Designing a nanobody against a Bacteroidales DUF1232 protein

Target, a DUF1232 domain-containing protein: MDILSNVFGSPEQLWQYIKQYAVKAGRETTRTVLELYYVVKAPTTPVVDKVIIIGALAYQLLPKDLLSRNKFGILGLADNVATLAIAYNRVKHRVTPEIRTQVEDILNQWFTLIP

Starting nanobody: QVQLQESGGGLVQAGGSLRLSCAASGSISRIFGMGWYRQAPGKLRELVAAIILSRIKIYADSVKGRFTISRDNAKNTVYLQMNSLKAEDTAVYYCNAVVPGRPDFTHYWGQGTQVTVSS

Computed backbone of the complex, before any changes:
């Protein structure tokens, strides 16, 4: 099952959303998002966890006018950053040394802008 | 606490349709997402469909194009419209709600409703 394609169109499209987001989000929030990206791609991650990760990523990355503003949807989440942190805490044990290294390399590339 | 009440299961011939309902009650303002999972005998529980933040819809590949998840926010109810049913759709269907908390998400489950598709 390719849950990422359901929400973001493809893993490649999600990557482009993350890259655009990183310009505004800062290094540590971007680290969390990138680590979640690799965890959700891992075949060993349970589907229940993938649904949670994708929801948290969508809340963080998608324009808010694409999300429901009714009482039920809006009242379900107070803070998209807090929700991202809770999702990360649930699955951080799935962040392997390989993922951490890959993410660090990307962060160094994206956040080395000062001449 | 969230309570979930499923309804709408039953016996149907292959190619037929059913509509499942799941009404949520209790502390529903904190629900992050709701969805449907199913479990056939001898198999693990698997995702069928989910709706997150009342808008983002996710489907298993096996049901995409045949099943539609929807939500009536006024009734706090999630529906699963199941069309073109196949024998392999036979399972107990469970409603799920996910609530963020500290330090983790809490899952609430309904008791399940049987869907049986006869060939």

The site is a largely hydrophobic surface of helices and loops, with target R90 offering a positive charge. The nanobody meets it with all three CDR loops and some framework. Numbering is sequential along each chain, and residues are the binder's unless marked as the target's. All structures and outcomes here are model predictions, not measurements.

1. Problem: I31 rests on target F72, while A50, G101 and R102 graze target V51, I86 and A82, respectively. What do I31→E, A50→G, G101→L and R102→L do together? Solution: Computed binding goes down sharply, with no reliable pose. Placing a charge against an aromatic ring may hurt, but no single change can be blamed.

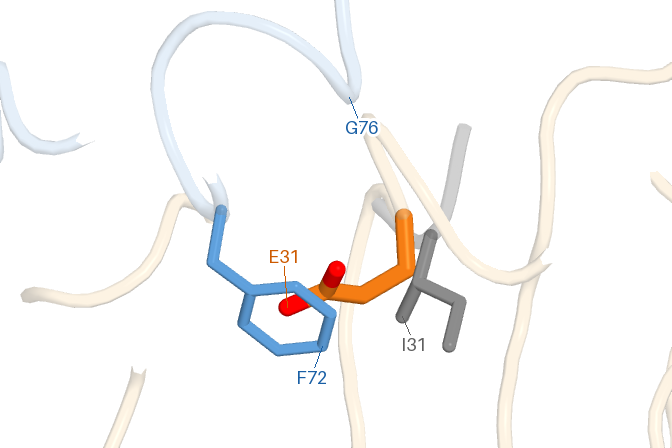
I31→E overlaid on the earlier pose near target F72 and G76, with the old side chain gray, the new one orange and target residues blue. These views use one predicted model apiece and draw its polar contacts as dashes; some don't hold up in repeat predictions, and the text doesn't count them.

2. Problem: I58 in CDR2 lies against target I3 and V7. How does I58→P fare? Solution: The mutant ranks far worse and has no dependable placement. Proline probably sacrifices hydrophobic packing and distorts the backbone.

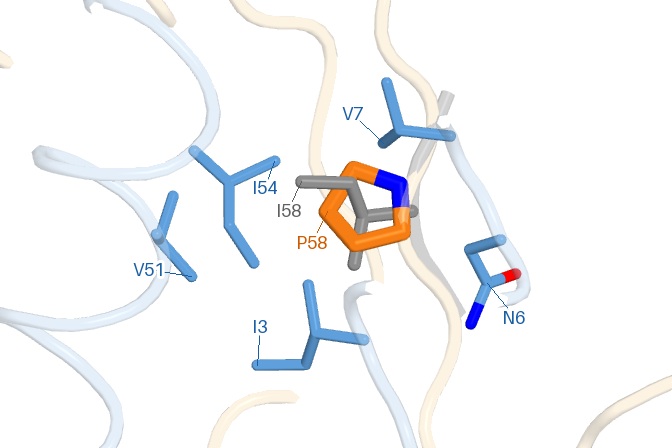
I58→P overlaid on the earlier pose near target I3, N6 and V7.

3. Problem: A50 in CDR2 only brushes target V51. What follows from A50→L? Solution: Predicted affinity is much lower, and the pose becomes uncertain. There may be no room for leucine.

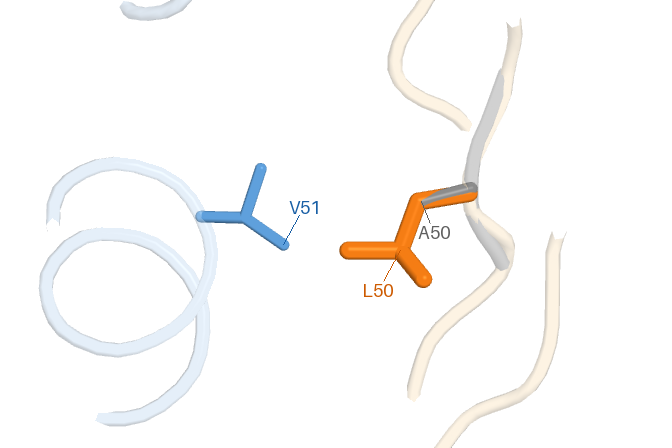
A50→L overlaid on the earlier pose beside target V51.

4. Problem: D104 in CDR3 forms a salt bridge with target R90. What does D104→H do? Solution: It scores below the starting design, without a trustworthy pose. Histidine lacks the negative charge that pairs with arginine, a likely cause.

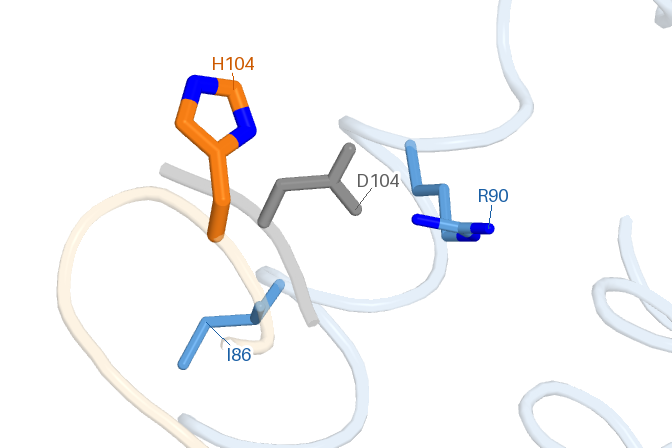
D104→H with target I86 and R90.

5. Problem: S29 and R30 skim target F72 and L75, Y59's backbone hydrogen-bonds to target N6, and F105 sits against target I52, I86 and A87. What about S29→T, R30→M, Y59→M and F105→R together? Solution: By the model, this mutant is far less likely to bind, and its placement is unclear. Arginine in F105's hydrophobic niche is a suspect, though it is not tested alone.

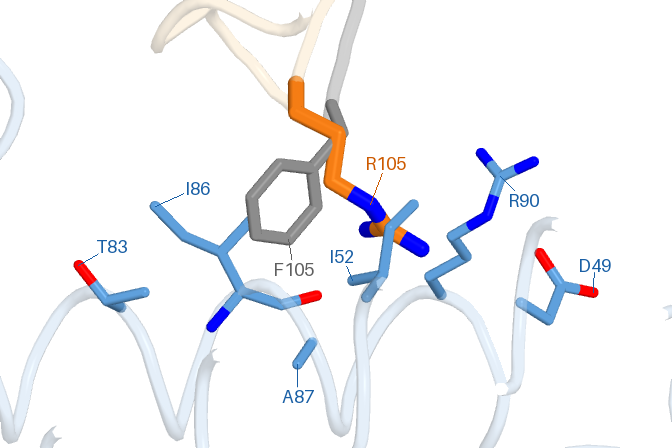
F105→R overlaid on the earlier pose near target I52, I86, A87 and R90.

6. Problem: F32 in CDR1 covers target G55 and T83. What comes of F32→S? Solution: Computed binding falls steeply, and no convincing pose emerges. Small, polar serine presumably leaves a gap where the ring was.

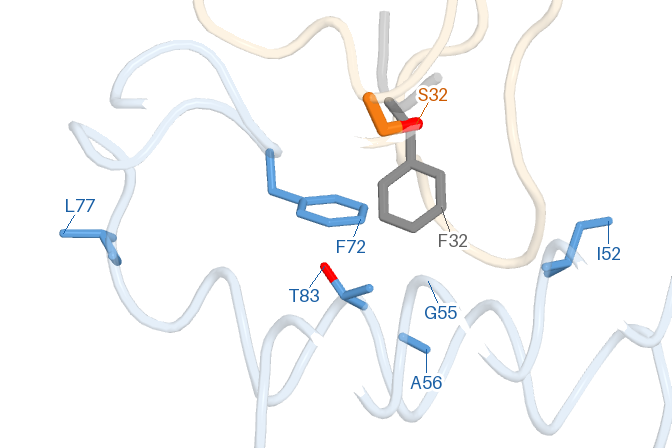
F32→S with target I52, G55 and T83.

7. Problem: I31 in CDR1 leans on target F72. How does I31→V compare? Solution: It ranks worse, with an uncertain pose. Valine is one carbon smaller and may reach the ring less well.

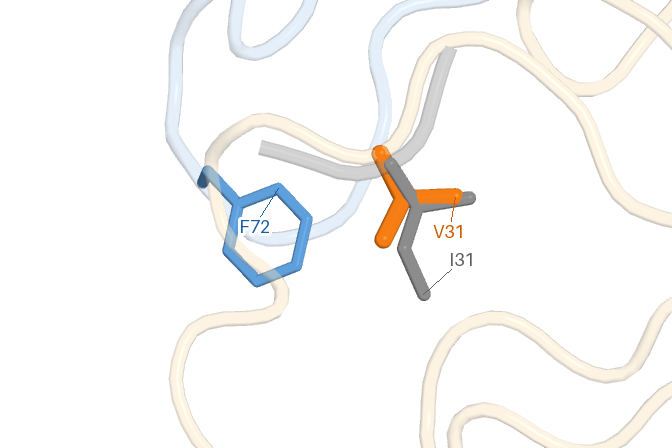
I31→V beside target F72.

8. Problem: Y59 in CDR2 bonds to target N6 through its backbone. What is the effect of Y59→L? Solution: Predicted affinity is about level, and the starting design stays. Leucine only grazes target N6, suggesting that neither the ring nor that bond is decisive.

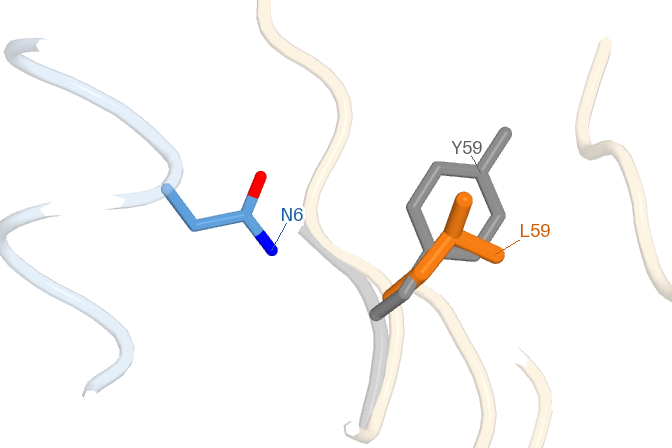
Y59→L beside target N6.

9. Problem: G101 in CDR3 makes glancing contact with target I86. What does G101→T bring? Solution: Computed binding goes up, making this the best design so far. Threonine has no lasting target contact, so contacts do not explain the gain; it might stiffen the loop.

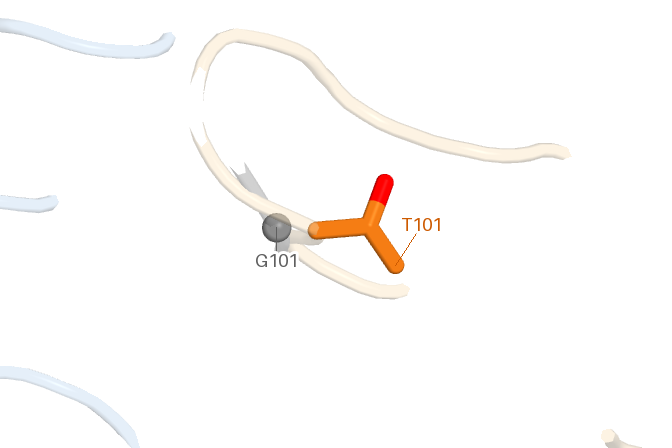
G101→T, with no target residue close enough to be drawn.

10. Problem: With T101 in place, binder I52 in CDR2 meets target V51 and G55. What happens with I52→R? Solution: The mutant scores far below the best design so far and lacks a reliable pose. A long, charged side chain probably fits poorly against this nonpolar helix face.

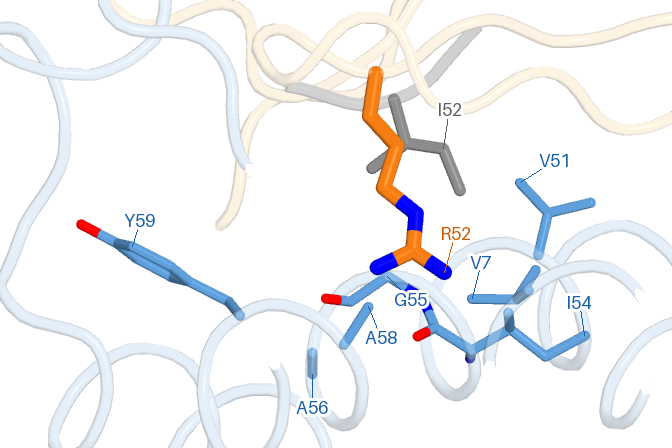
Binder I52→R overlaid on the earlier pose near target V51 and G55.

11. Problem: R30 in CDR1 lightly touches target G76 and L77. How does R30→F do? Solution: It ranks about the same and is not kept. The ring settles on target F72, and I58 gains contact with target N6, apparently for little net benefit.

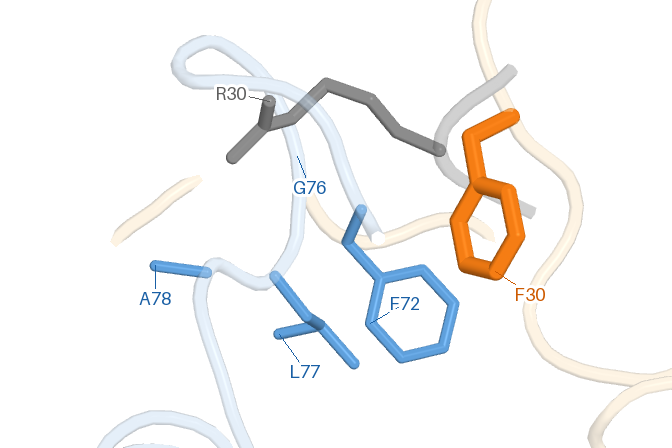
R30→F with target F72, G76 and L77.

12. Problem: L53 in CDR2 presses on target Y59. What does L53→I do? Solution: Computed binding hardly moves, so leucine stays. Isoleucine meets the same tyrosine, suggesting that either hydrophobic shape serves.

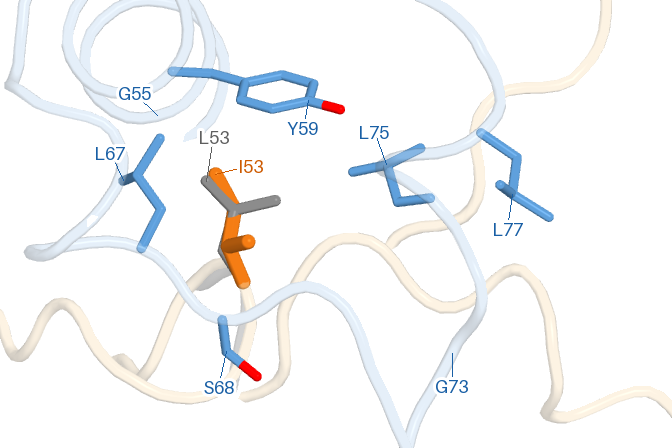
L53→I with target G55, Y59 and L67.

13. Problem: F105 in CDR3 nestles among target I52, I86, A87 and R90, with a backbone hydrogen bond to that arginine. What results from F105→Y? Solution: Predicted affinity is lower. Tyrosine keeps most contacts and adds a hydrogen bond to target T83's backbone, but no longer packs against target R90, and P100 loses target L77. Accommodating the hydroxyl may shift the loop.

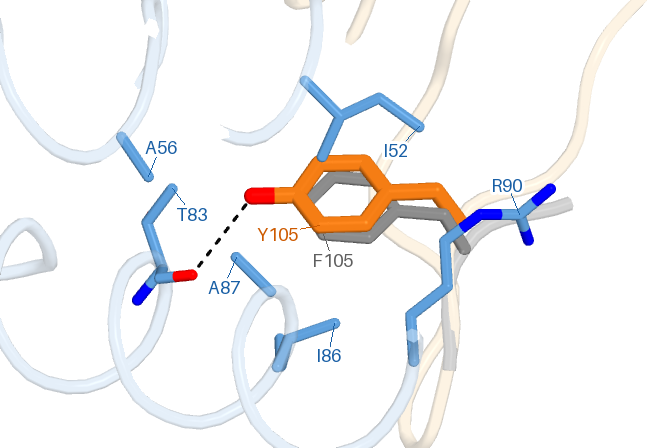
F105→Y with target I52, T83, I86, A87 and R90.

14. Problem: H107 in CDR3 touches target V48 and I52 and hydrogen-bonds to target R90. How does H107→V fare? Solution: It ranks far better and becomes the best design so far. Valine retains only target V48, F105 stops packing against target R90, and I58 gains target N6. A compact nonpolar side chain may suit this spot, though the contacts alone do not explain so large a gain.

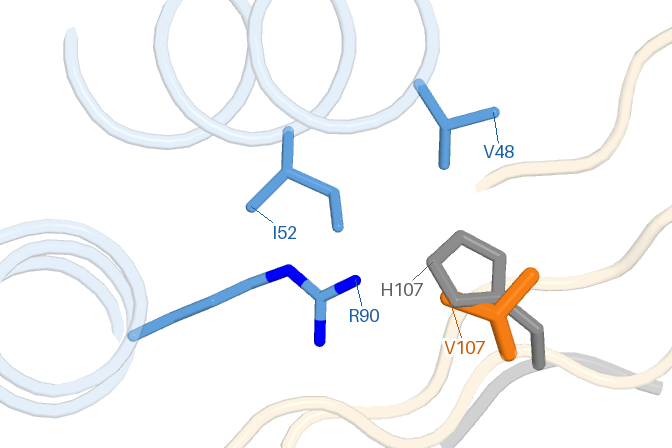
H107→V with target V48, I52 and R90.

15. Problem: In the design carrying T101 and V107, F32 contacts target G55, Y59, L77 and T83, and R55 lies near the like-charged target R69. Binder Y59's backbone bonds to target N6, and N96 brushes target V48. What do F32→Y, R55→K, Y59→V and N96→L do? Solution: Computed binding drops heavily. Y32 hydrogen-bonds to the backbone of target I52 and A56 but loses target Y59, L77 and T83. K55 bonds to target L66's backbone, V59 grazes target M1 and N6, and L96 has no stable contact. Y37, L47 and I58 also lose contacts. The hydroxyl may displace ring 32, but the changes cannot be separated.

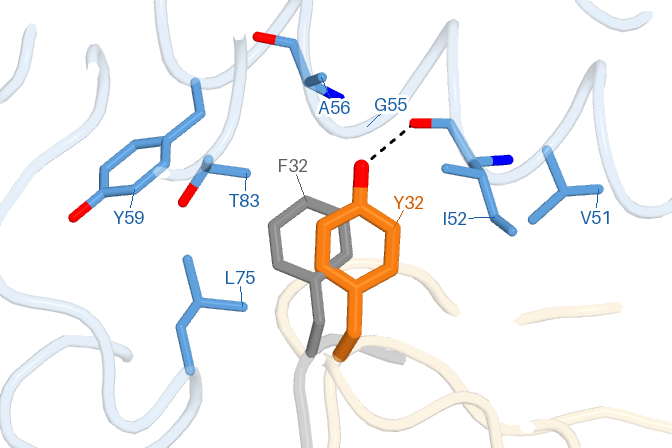
F32→Y with target I52, G55, A56, Y59 and T83.

16. Problem: S54 skims target N70, F72 and I74, and R55 sits near target R69. P100 rests on target L77, and P103's backbone bonds to target N89. What about S54→G, R55→K, P100→Q and P103→T? Solution: This mutant scores above the best design so far and replaces it. K55 lies along target L66, L67 and S68 and bonds to target D65's backbone. Q100 keeps target L77 and adds hydrogen bonds to target T83 and the backbone of target A78. G54 and T103 make only light contact, and binder I52 leaves target V51 and G55. The new bonds and eased charge repulsion may help, but no change earns individual credit.

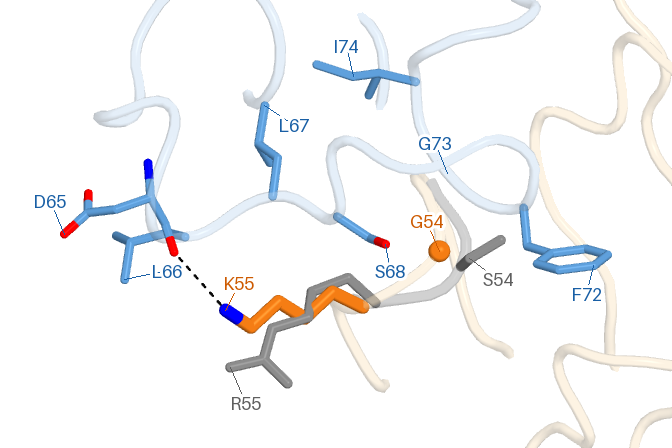
R55→K and S54→G with target D65, L66, L67, S68 and F72.

The best design overall carries S54→G, R55→K, P100→Q, G101→T, P103→T and H107→V. It ranks far better than the start, with a confidently modelled interface.

Final nanobody: QVQLQESGGGLVQAGGSLRLSCAASGSISRIFGMGWYRQAPGKLRELVAAIILGKIKIYADSVKGRFTISRDNAKNTVYLQMNSLKAEDTAVYYCNAVVQTRTDFTVYWGQGTQVTVSS

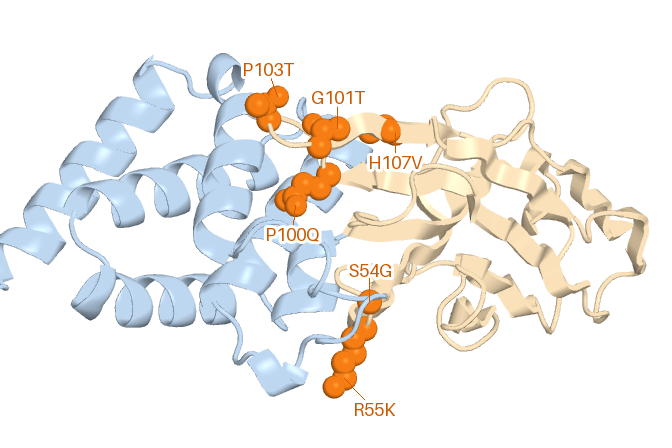
The final complex, target pale blue and binder pale orange, with side chains that differ from the start as orange spheres.

What does this target want? The predictions favor hydrophobic coverage of its helices: phenylalanine at 32 over target G55 and T83, phenylalanine at 105 among target I52, I86 and A87, and compact valine at 107 on target V48. They favor isoleucine at 58 against target I3 and V7, leucine or isoleucine at 53 against target Y59, and aspartate at 104 opposite target R90. Threonine is preferred to glycine at 101, while K55 and Q100 add hydrogen bonds but are supported only as part of a group. Positions 30 and 59 tolerate the single changes tried. The predictions argue against shrinking I31 or F32, leucine at 50, arginine at 52, proline at 58 and a hydroxyl on ring 105.